# Side-chain substitutions in a nanobody against an oxidoreductase-like domain

The target is the oxidoreductase-like domain-containing protein from Archangiaceae.

Target sequence: MELDPNDAAVKEALLRACDEVGLPRAYRSAVAQRMRTPPSEWPECCGEGCFPCTQALSDAALRAWELLGRRPPED

Starting nanobody, numbered sequentially rather than by an antibody scheme: QLQLVESGGGLVQAGGSLRLSCTASGSTYFMGWFRQGPGKEREFVAYISVLGGRTYYADSVKGRFTISRDNAKNTLYLQMNSLKSEDTAVYYCAADDADDDDGPLVWGKGTRVTVSS

Here is the predicted structure of the unmutated complex.
């Protein structure tokens, strides 16, 4: 699945997804990486107190796809 | 520059409670609590989204710790109940600077929590 990182709509969706989930905006590239993979491949929380929380990244990725009016890739 | 001031740490017996506070001097999108125990790496404890009302907790503290935020006071709280010796750590408040989308997290100086048996 291709996302154009220079597309204005993509940039705005990433910022808004970070804000709504509560991730620092500096993590928006990690959200974009998550968006490029199918949800079946998304990692589960390791339980060791890692940050950013993988659930927050997945929540933000889903939200960003919604804001674009698109669906995540399937595999 | 964004500044964070923590308070509320101290010595408490196992099973007891403490409430930590952190006040931010400016606007943030993220505020959260981290901790570093003796001889350990700094680890995530909890954060709360300012805009979306979402909370996230490390598994080790779920059900015992509650994060909350007073947006009018720009203040983050951590209510710590049923404290255990393994909760002994320096607790750090961390936040982003809403005026710098690419900036690193800003960290407080930390507040020490010691849980005695």

All structures here are computed rather than measured, so every effect on binding is a prediction.

## Step 1: aspartate 96 to phenylalanine

The model predicts impaired binding for this substitution. Phe96 lies against target Pro24, as the aspartate does, but binder Phe30 loses that proline and binder Tyr29 loses target Asp19 and Arg25. The bulky ring may displace its neighbours, at a cost that a new hydrogen bond from binder Tyr47 to the target Val21 backbone does not repay. Asp96 stays.

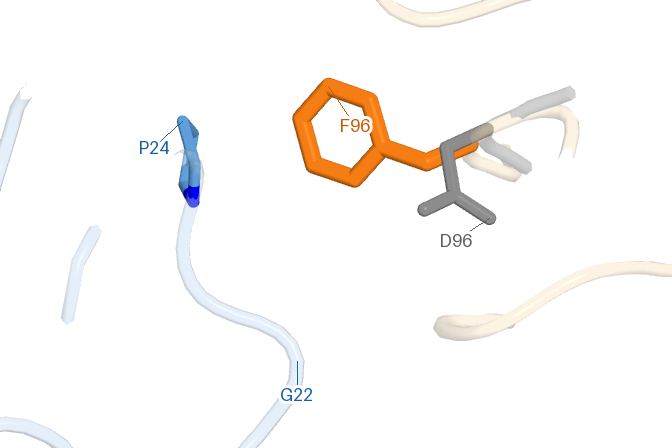
Aspartate 96 (gray) to phenylalanine (orange) near target Gly22 and Pro24 (blue), with the old binder laid onto the new pose. Here and below, any dashes link polar atoms that lie close in one sampled model; the description keeps to bonds found in a majority of the models.

## Step 2: phenylalanine 30 to glutamine

Glutamine here is expected to hurt binding severely. Phe30 rests against target Gly22, Pro24 and Phe51, whereas the variant cannot be placed reliably. A flexible, polar amide is probably a poor match for this nonpolar patch, and Phe30 is kept.

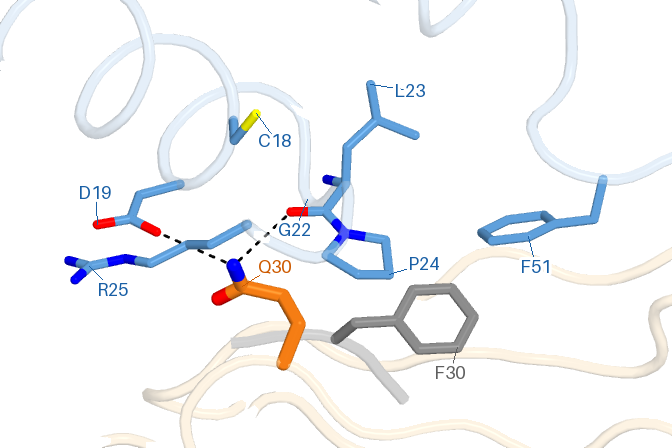
Phenylalanine 30 to glutamine, with target residues including Gly22, Pro24 and Phe51.

## Step 3: aspartate 102 to tyrosine

This variant's predicted grip is looser than before. Asp102 forms a salt bridge with target Arg28, which neutral tyrosine cannot reproduce. That is the likely cost, although the variant's geometry is uncertain. The parent sequence, meaning the best design so far, is unchanged.

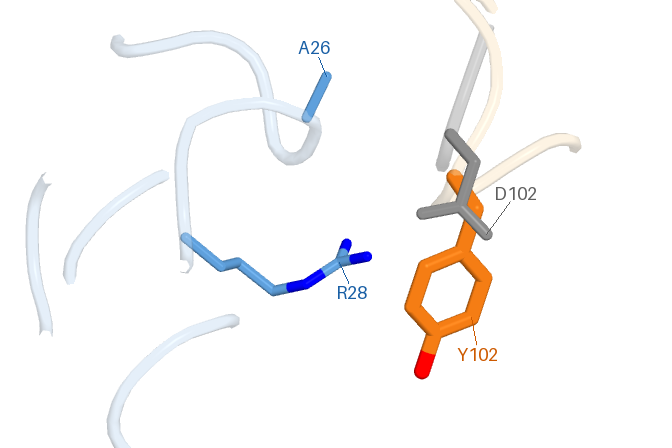
Aspartate 102 to tyrosine, with target Ala26 and Arg28.

## Step 4: aspartate 96 to glutamate

Computed binding is weaker than that of the parent sequence. Asp96 touches target Pro24, and no dependable arrangement emerges for glutamate. Since the charge is conserved, the extra methylene group may be the difficulty, which would also fit the result with phenylalanine. Aspartate remains.

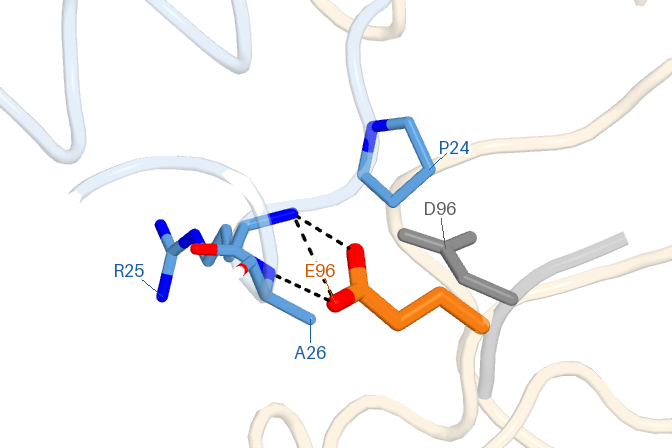
Aspartate 96 to glutamate, with target Pro24, Arg25 and Ala26.

## Step 5: leucine 105 to valine

The complex is predicted to hold less tightly with valine. Leu105 also meets target Pro24. A shorter side chain that branches nearer the backbone may fail to reach the proline, but the model is too uncertain to show this. Leucine is retained.

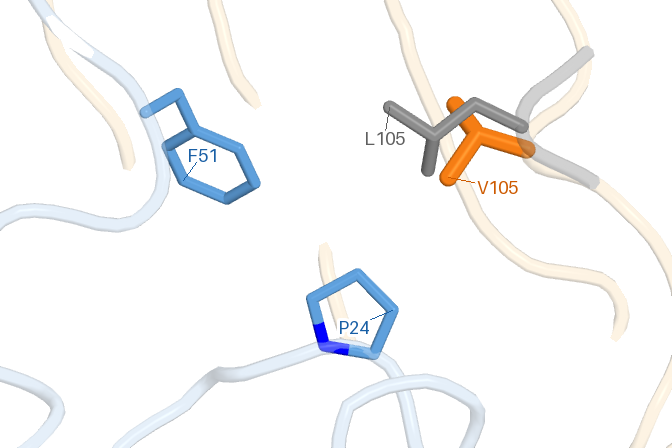
Leucine 105 to valine, with target Pro24 and Phe51.

## Step 6: tyrosine 56 to lysine

In this variant, the modelled interaction is greatly weakened. Tyr56 covers target Val21, Gln55 and Ala56 and hydrogen-bonds to target Asp59. Lysine could in principle pair with that aspartate, yet it finds no well-defined position. Positive charge alone apparently cannot replace a broad, flat side chain, and Tyr56 stays.

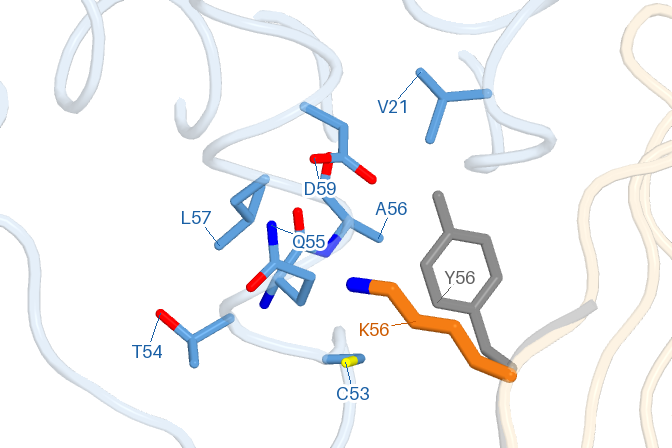
Tyrosine 56 to lysine, laid onto the earlier design's pose, with target residues including Val21, Gln55, Ala56 and Asp59.

## Step 7: phenylalanine 30 to threonine

The prediction for threonine is sharply impaired binding. Its own contacts cannot be assigned with confidence, but a small, partly polar side chain is unlikely to span target Gly22, Pro24 and Phe51 as the phenyl ring does. The substitution is dropped.

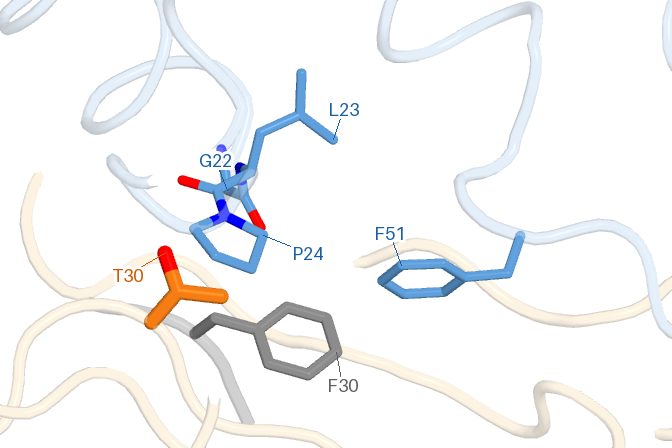
Phenylalanine 30 to threonine, with target Gly22, Leu23, Pro24 and Phe51.

## Step 8: tyrosine 29 to leucine

Leucine here makes little difference to predicted binding. It keeps the tyrosine's contact with target Arg25 and gives up target Asp19, while binder Glu43 comes to touch target Gly49. The aromatic ring seems dispensable, but without a clear gain the parent sequence stands.

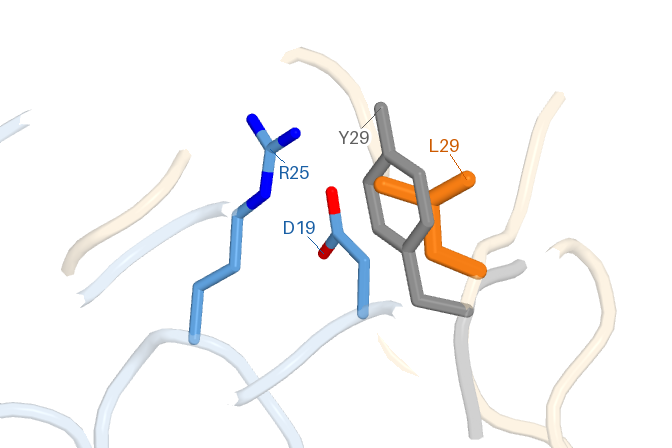
Tyrosine 29 to leucine, with target Asp19 and Arg25.

## Step 9: tyrosine 29 to phenylalanine

The computed grip is about as tight as before. Phenylalanine preserves both contacts, with target Asp19 and Arg25, suggesting that the tyrosine hydroxyl contributes little. The substitution is not carried forward.

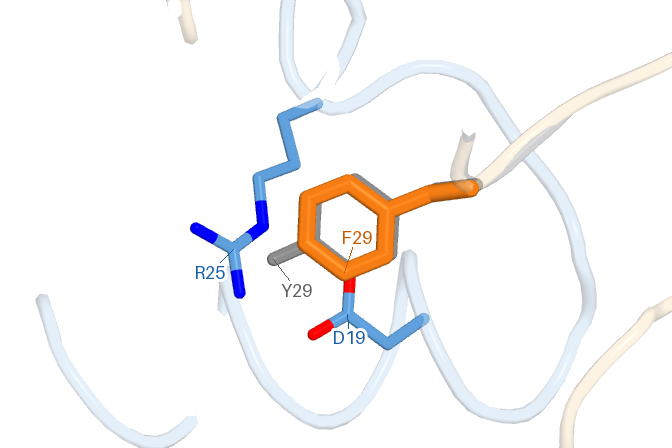
Tyrosine 29 to phenylalanine, with target Asp19 and Arg25.

## Step 10: serine 49 to tyrosine

Predicted binding falls below that of the parent sequence. Ser49 sits against target Val21, whereas tyrosine reaches target Gly22 and Asp19, hydrogen-bonding to the latter. Binder Tyr47 and Arg54 gain hydrogen bonds to the target backbone.

However, Arg54 loses its salt bridge to target Asp59, and binder Tyr29 and Tyr56 lose target Asp19 and Gln55, respectively. Making room for the ring appears to cost more than the new bonds return, so serine stays.

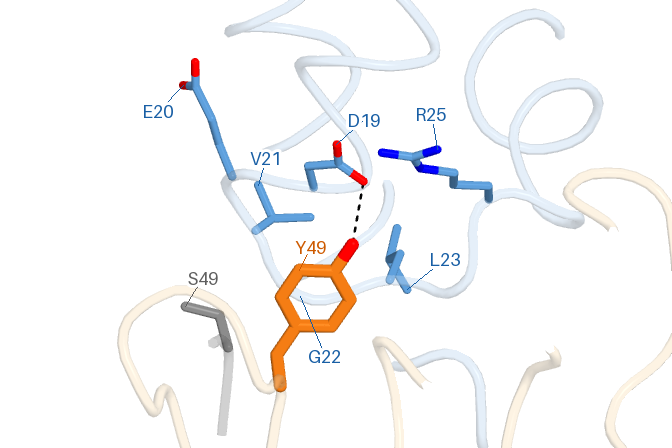
Serine 49 to tyrosine, with target residues including Asp19, Glu20, Val21 and Gly22.

## Step 11: aspartate 101 to glutamine

The modelled complex is less tightly bound with glutamine. Asp101 lies against target Arg25 and forms a salt bridge with it, while hydrogen bonds involving backbone atoms link it to target Ala26 and Arg28. The variant's placement is unresolved, but a longer, uncharged side chain plausibly unsettles this network. Asp101 is kept.

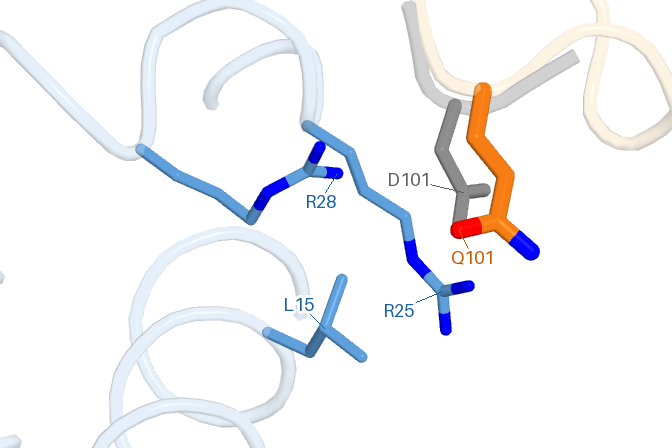
Aspartate 101 to glutamine, with target Leu15, Arg25 and Arg28.

## Step 12: tyrosine 29 to arginine

With arginine, the predicted interaction is strengthened. Arg29 maintains contact with target Asp19 and Arg25 and adds a salt bridge to Asp19, which seems to outweigh repulsion from the nearby Arg25. Elsewhere, binder Tyr47 gains a hydrogen bond to the target Val21 backbone, and binder Leu51 meets target Glu20. This variant becomes the parent sequence.

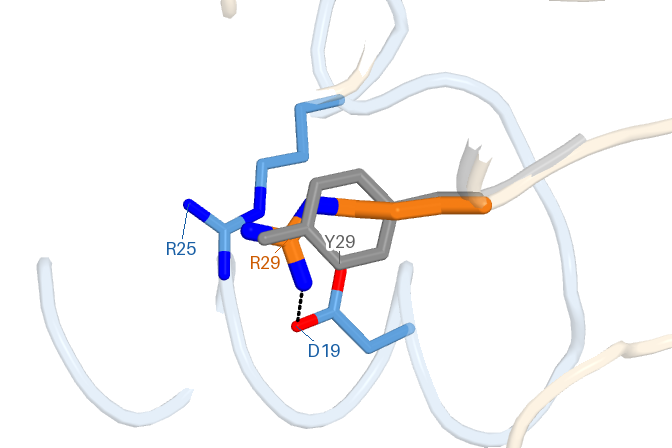
Tyrosine 29 to arginine, with target Asp19 and Arg25.

## Step 13: phenylalanine 30 to tyrosine

Modelling indicates impaired binding for this substitution. Either ring touches target Pro24 and Phe51, but with tyrosine the newly gained contacts of binder Tyr47 and Leu51 disappear. Accommodating a hydroxyl at this nonpolar patch may shift the surrounding interface. Phe30 remains.

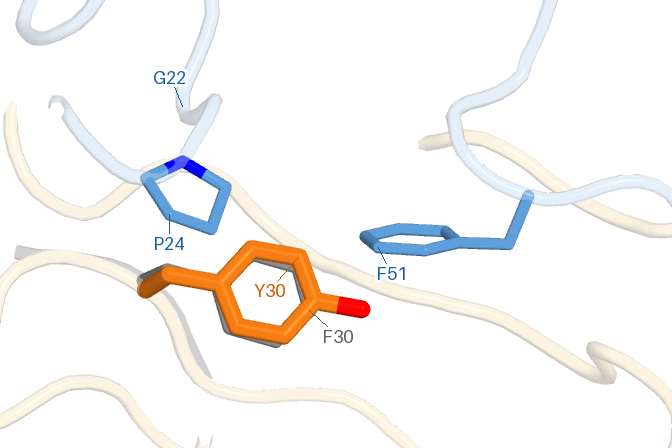
Phenylalanine 30 to tyrosine, with target Gly22, Pro24 and Phe51.

## Step 14: tyrosine 56 to arginine

Arginine here leaves expected binding essentially unchanged. It forms a salt bridge with target Asp59, keeps target Gln55 and reaches target Cys53, but gives up target Val21 and Ala56. Binder Tyr47 also loses target Ala56, and the binder's own Asp59 loses target Gly47.

Gains and losses appear to balance. The flat guanidinium group may imitate a ring better than lysine can, although the two are tested in different parent sequences. Tyr56 is retained.

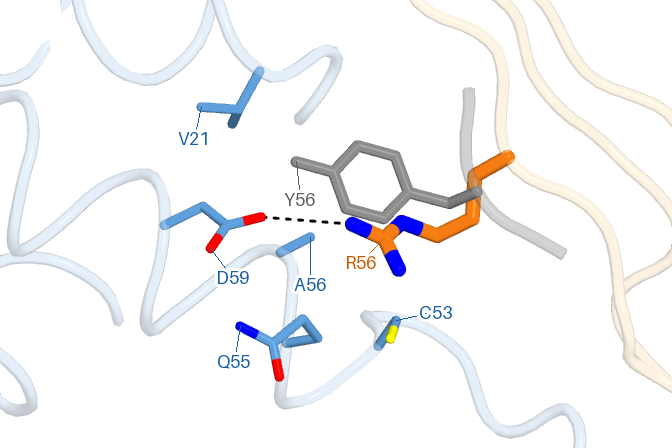
Tyrosine 56 to arginine, with target Val21, Cys53, Gln55, Ala56 and Asp59.

## Step 15: phenylalanine 30 to leucine

The leucine variant has a looser computed grip. It touches target Gly22 and Pro24 but no longer target Phe51, and binder Tyr47 loses its hold on target Ala56 and the Val21 backbone. Hydrophobicity alone seems insufficient without the contact between aromatic rings. Phenylalanine stays.

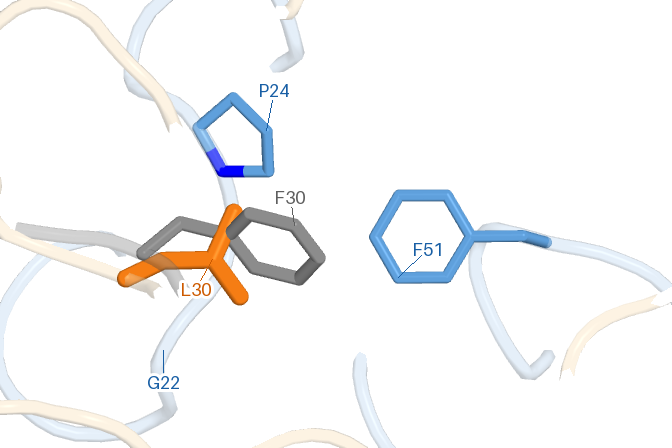
Phenylalanine 30 to leucine, with target Gly22, Pro24 and Phe51.

## Step 16: arginine 29 to glutamate

Binding of this variant is predicted to be weaker than that of the parent sequence. Reversing the charge replaces the salt bridge to target Asp19 with two neighbouring carboxylates, and packing against Asp19 and target Arg25 is lost. This supports an electrostatic role for Arg29, which is kept.

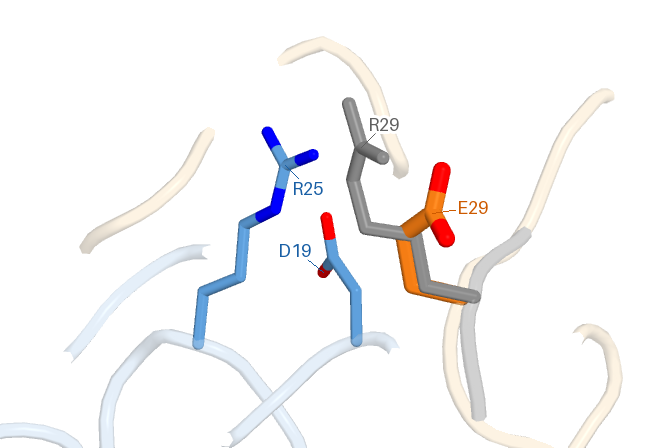
Arginine 29 to glutamate, with target Asp19 and Arg25.

## Step 17: arginine 54 to tyrosine

The complex is predicted to hold more tightly with tyrosine. Arg54 touches target Val21 and forms a salt bridge with target Asp59. Tyr54 gives up the ion pair but lies against target Glu20, Val21 and Asp59. Salt bridges carry a desolvation cost, and broader packing is probably worth more here. Tyr54 joins Arg29 in the parent sequence.

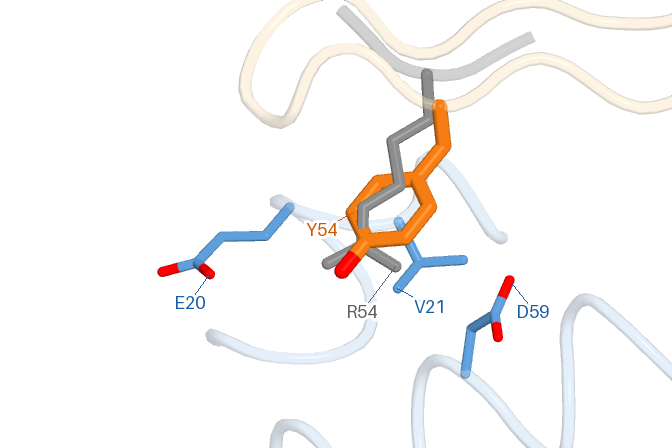
Arginine 54 to tyrosine, with target Glu20, Val21 and Asp59.

## Step 18: aspartate 100 to leucine

In this variant, the computed interaction is weakened. Neither residue makes lasting contact with the target, so direct contacts do not explain the result. Although binder Phe30 gains target Gly22, binder Asp96 loses target Pro24, and binder Asp101 loses both its packing against target Arg25 and its backbone hydrogen bond with target Ala26. Asp100 may help to shape its loop, and it is retained.

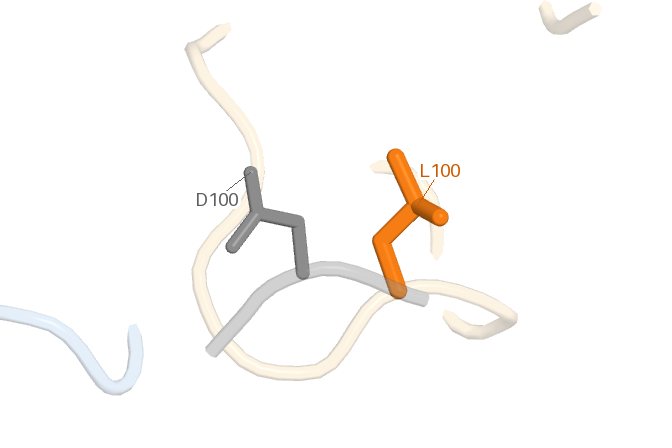
Aspartate 100 to leucine, with no target residue close enough to be drawn.

## The resulting design

The best design carries two substitutions, tyrosine 29 to arginine and arginine 54 to tyrosine. It is predicted to bind far better than the starting nanobody, with moderate confidence in the modelled interface.

Final sequence: QLQLVESGGGLVQAGGSLRLSCTASGSTRFMGWFRQGPGKEREFVAYISVLGGYTYYADSVKGRFTISRDNAKNTLYLQMNSLKSEDTAVYYCAADDADDDDGPLVWGKGTRVTVSS

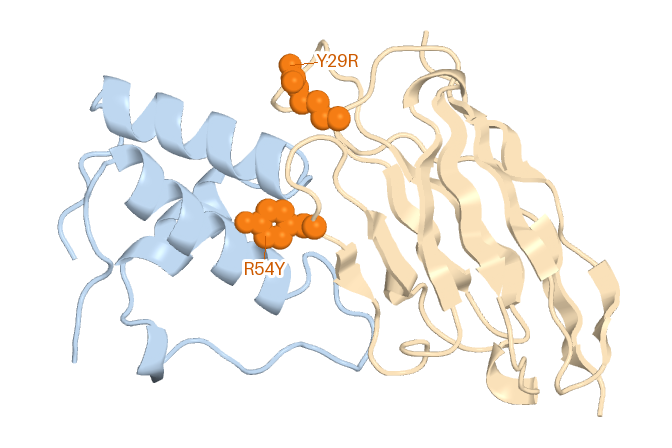
The final complex, with the target pale blue, the binder pale orange and the substituted Arg29 and Tyr54 side chains as orange spheres.

## What the target asks of a binder

The predictions favor an aromatic centre. Binder Phe30, Phe34, Phe44 and Tyr47 gather around target Phe51, with Phe30 also covering target Pro24. Only position 30 is varied among these, and it prefers phenylalanine to tyrosine or leucine, and by a wide margin to glutamine or threonine. Beside target Val21 and Asp59, broad, flat side chains are favored: tyrosine at binder position 54, and tyrosine or arginine, but not lysine, at 56.

Around this centre, the predictions favor complementary charges. Binder Arg29 pairs with target Asp19, and binder Asp101 and Asp102 pair with target Arg25 and Arg28, respectively. An acid at 29 and the neutral replacements tried at 101 and 102 are disfavored.

The models also argue against a bulky ring at binder position 49, enlarging Asp96, shortening Leu105 or replacing Asp100 with leucine. Several of these changes cost contacts elsewhere, so a side chain is best judged by its effect on its neighbours as well as by what it touches.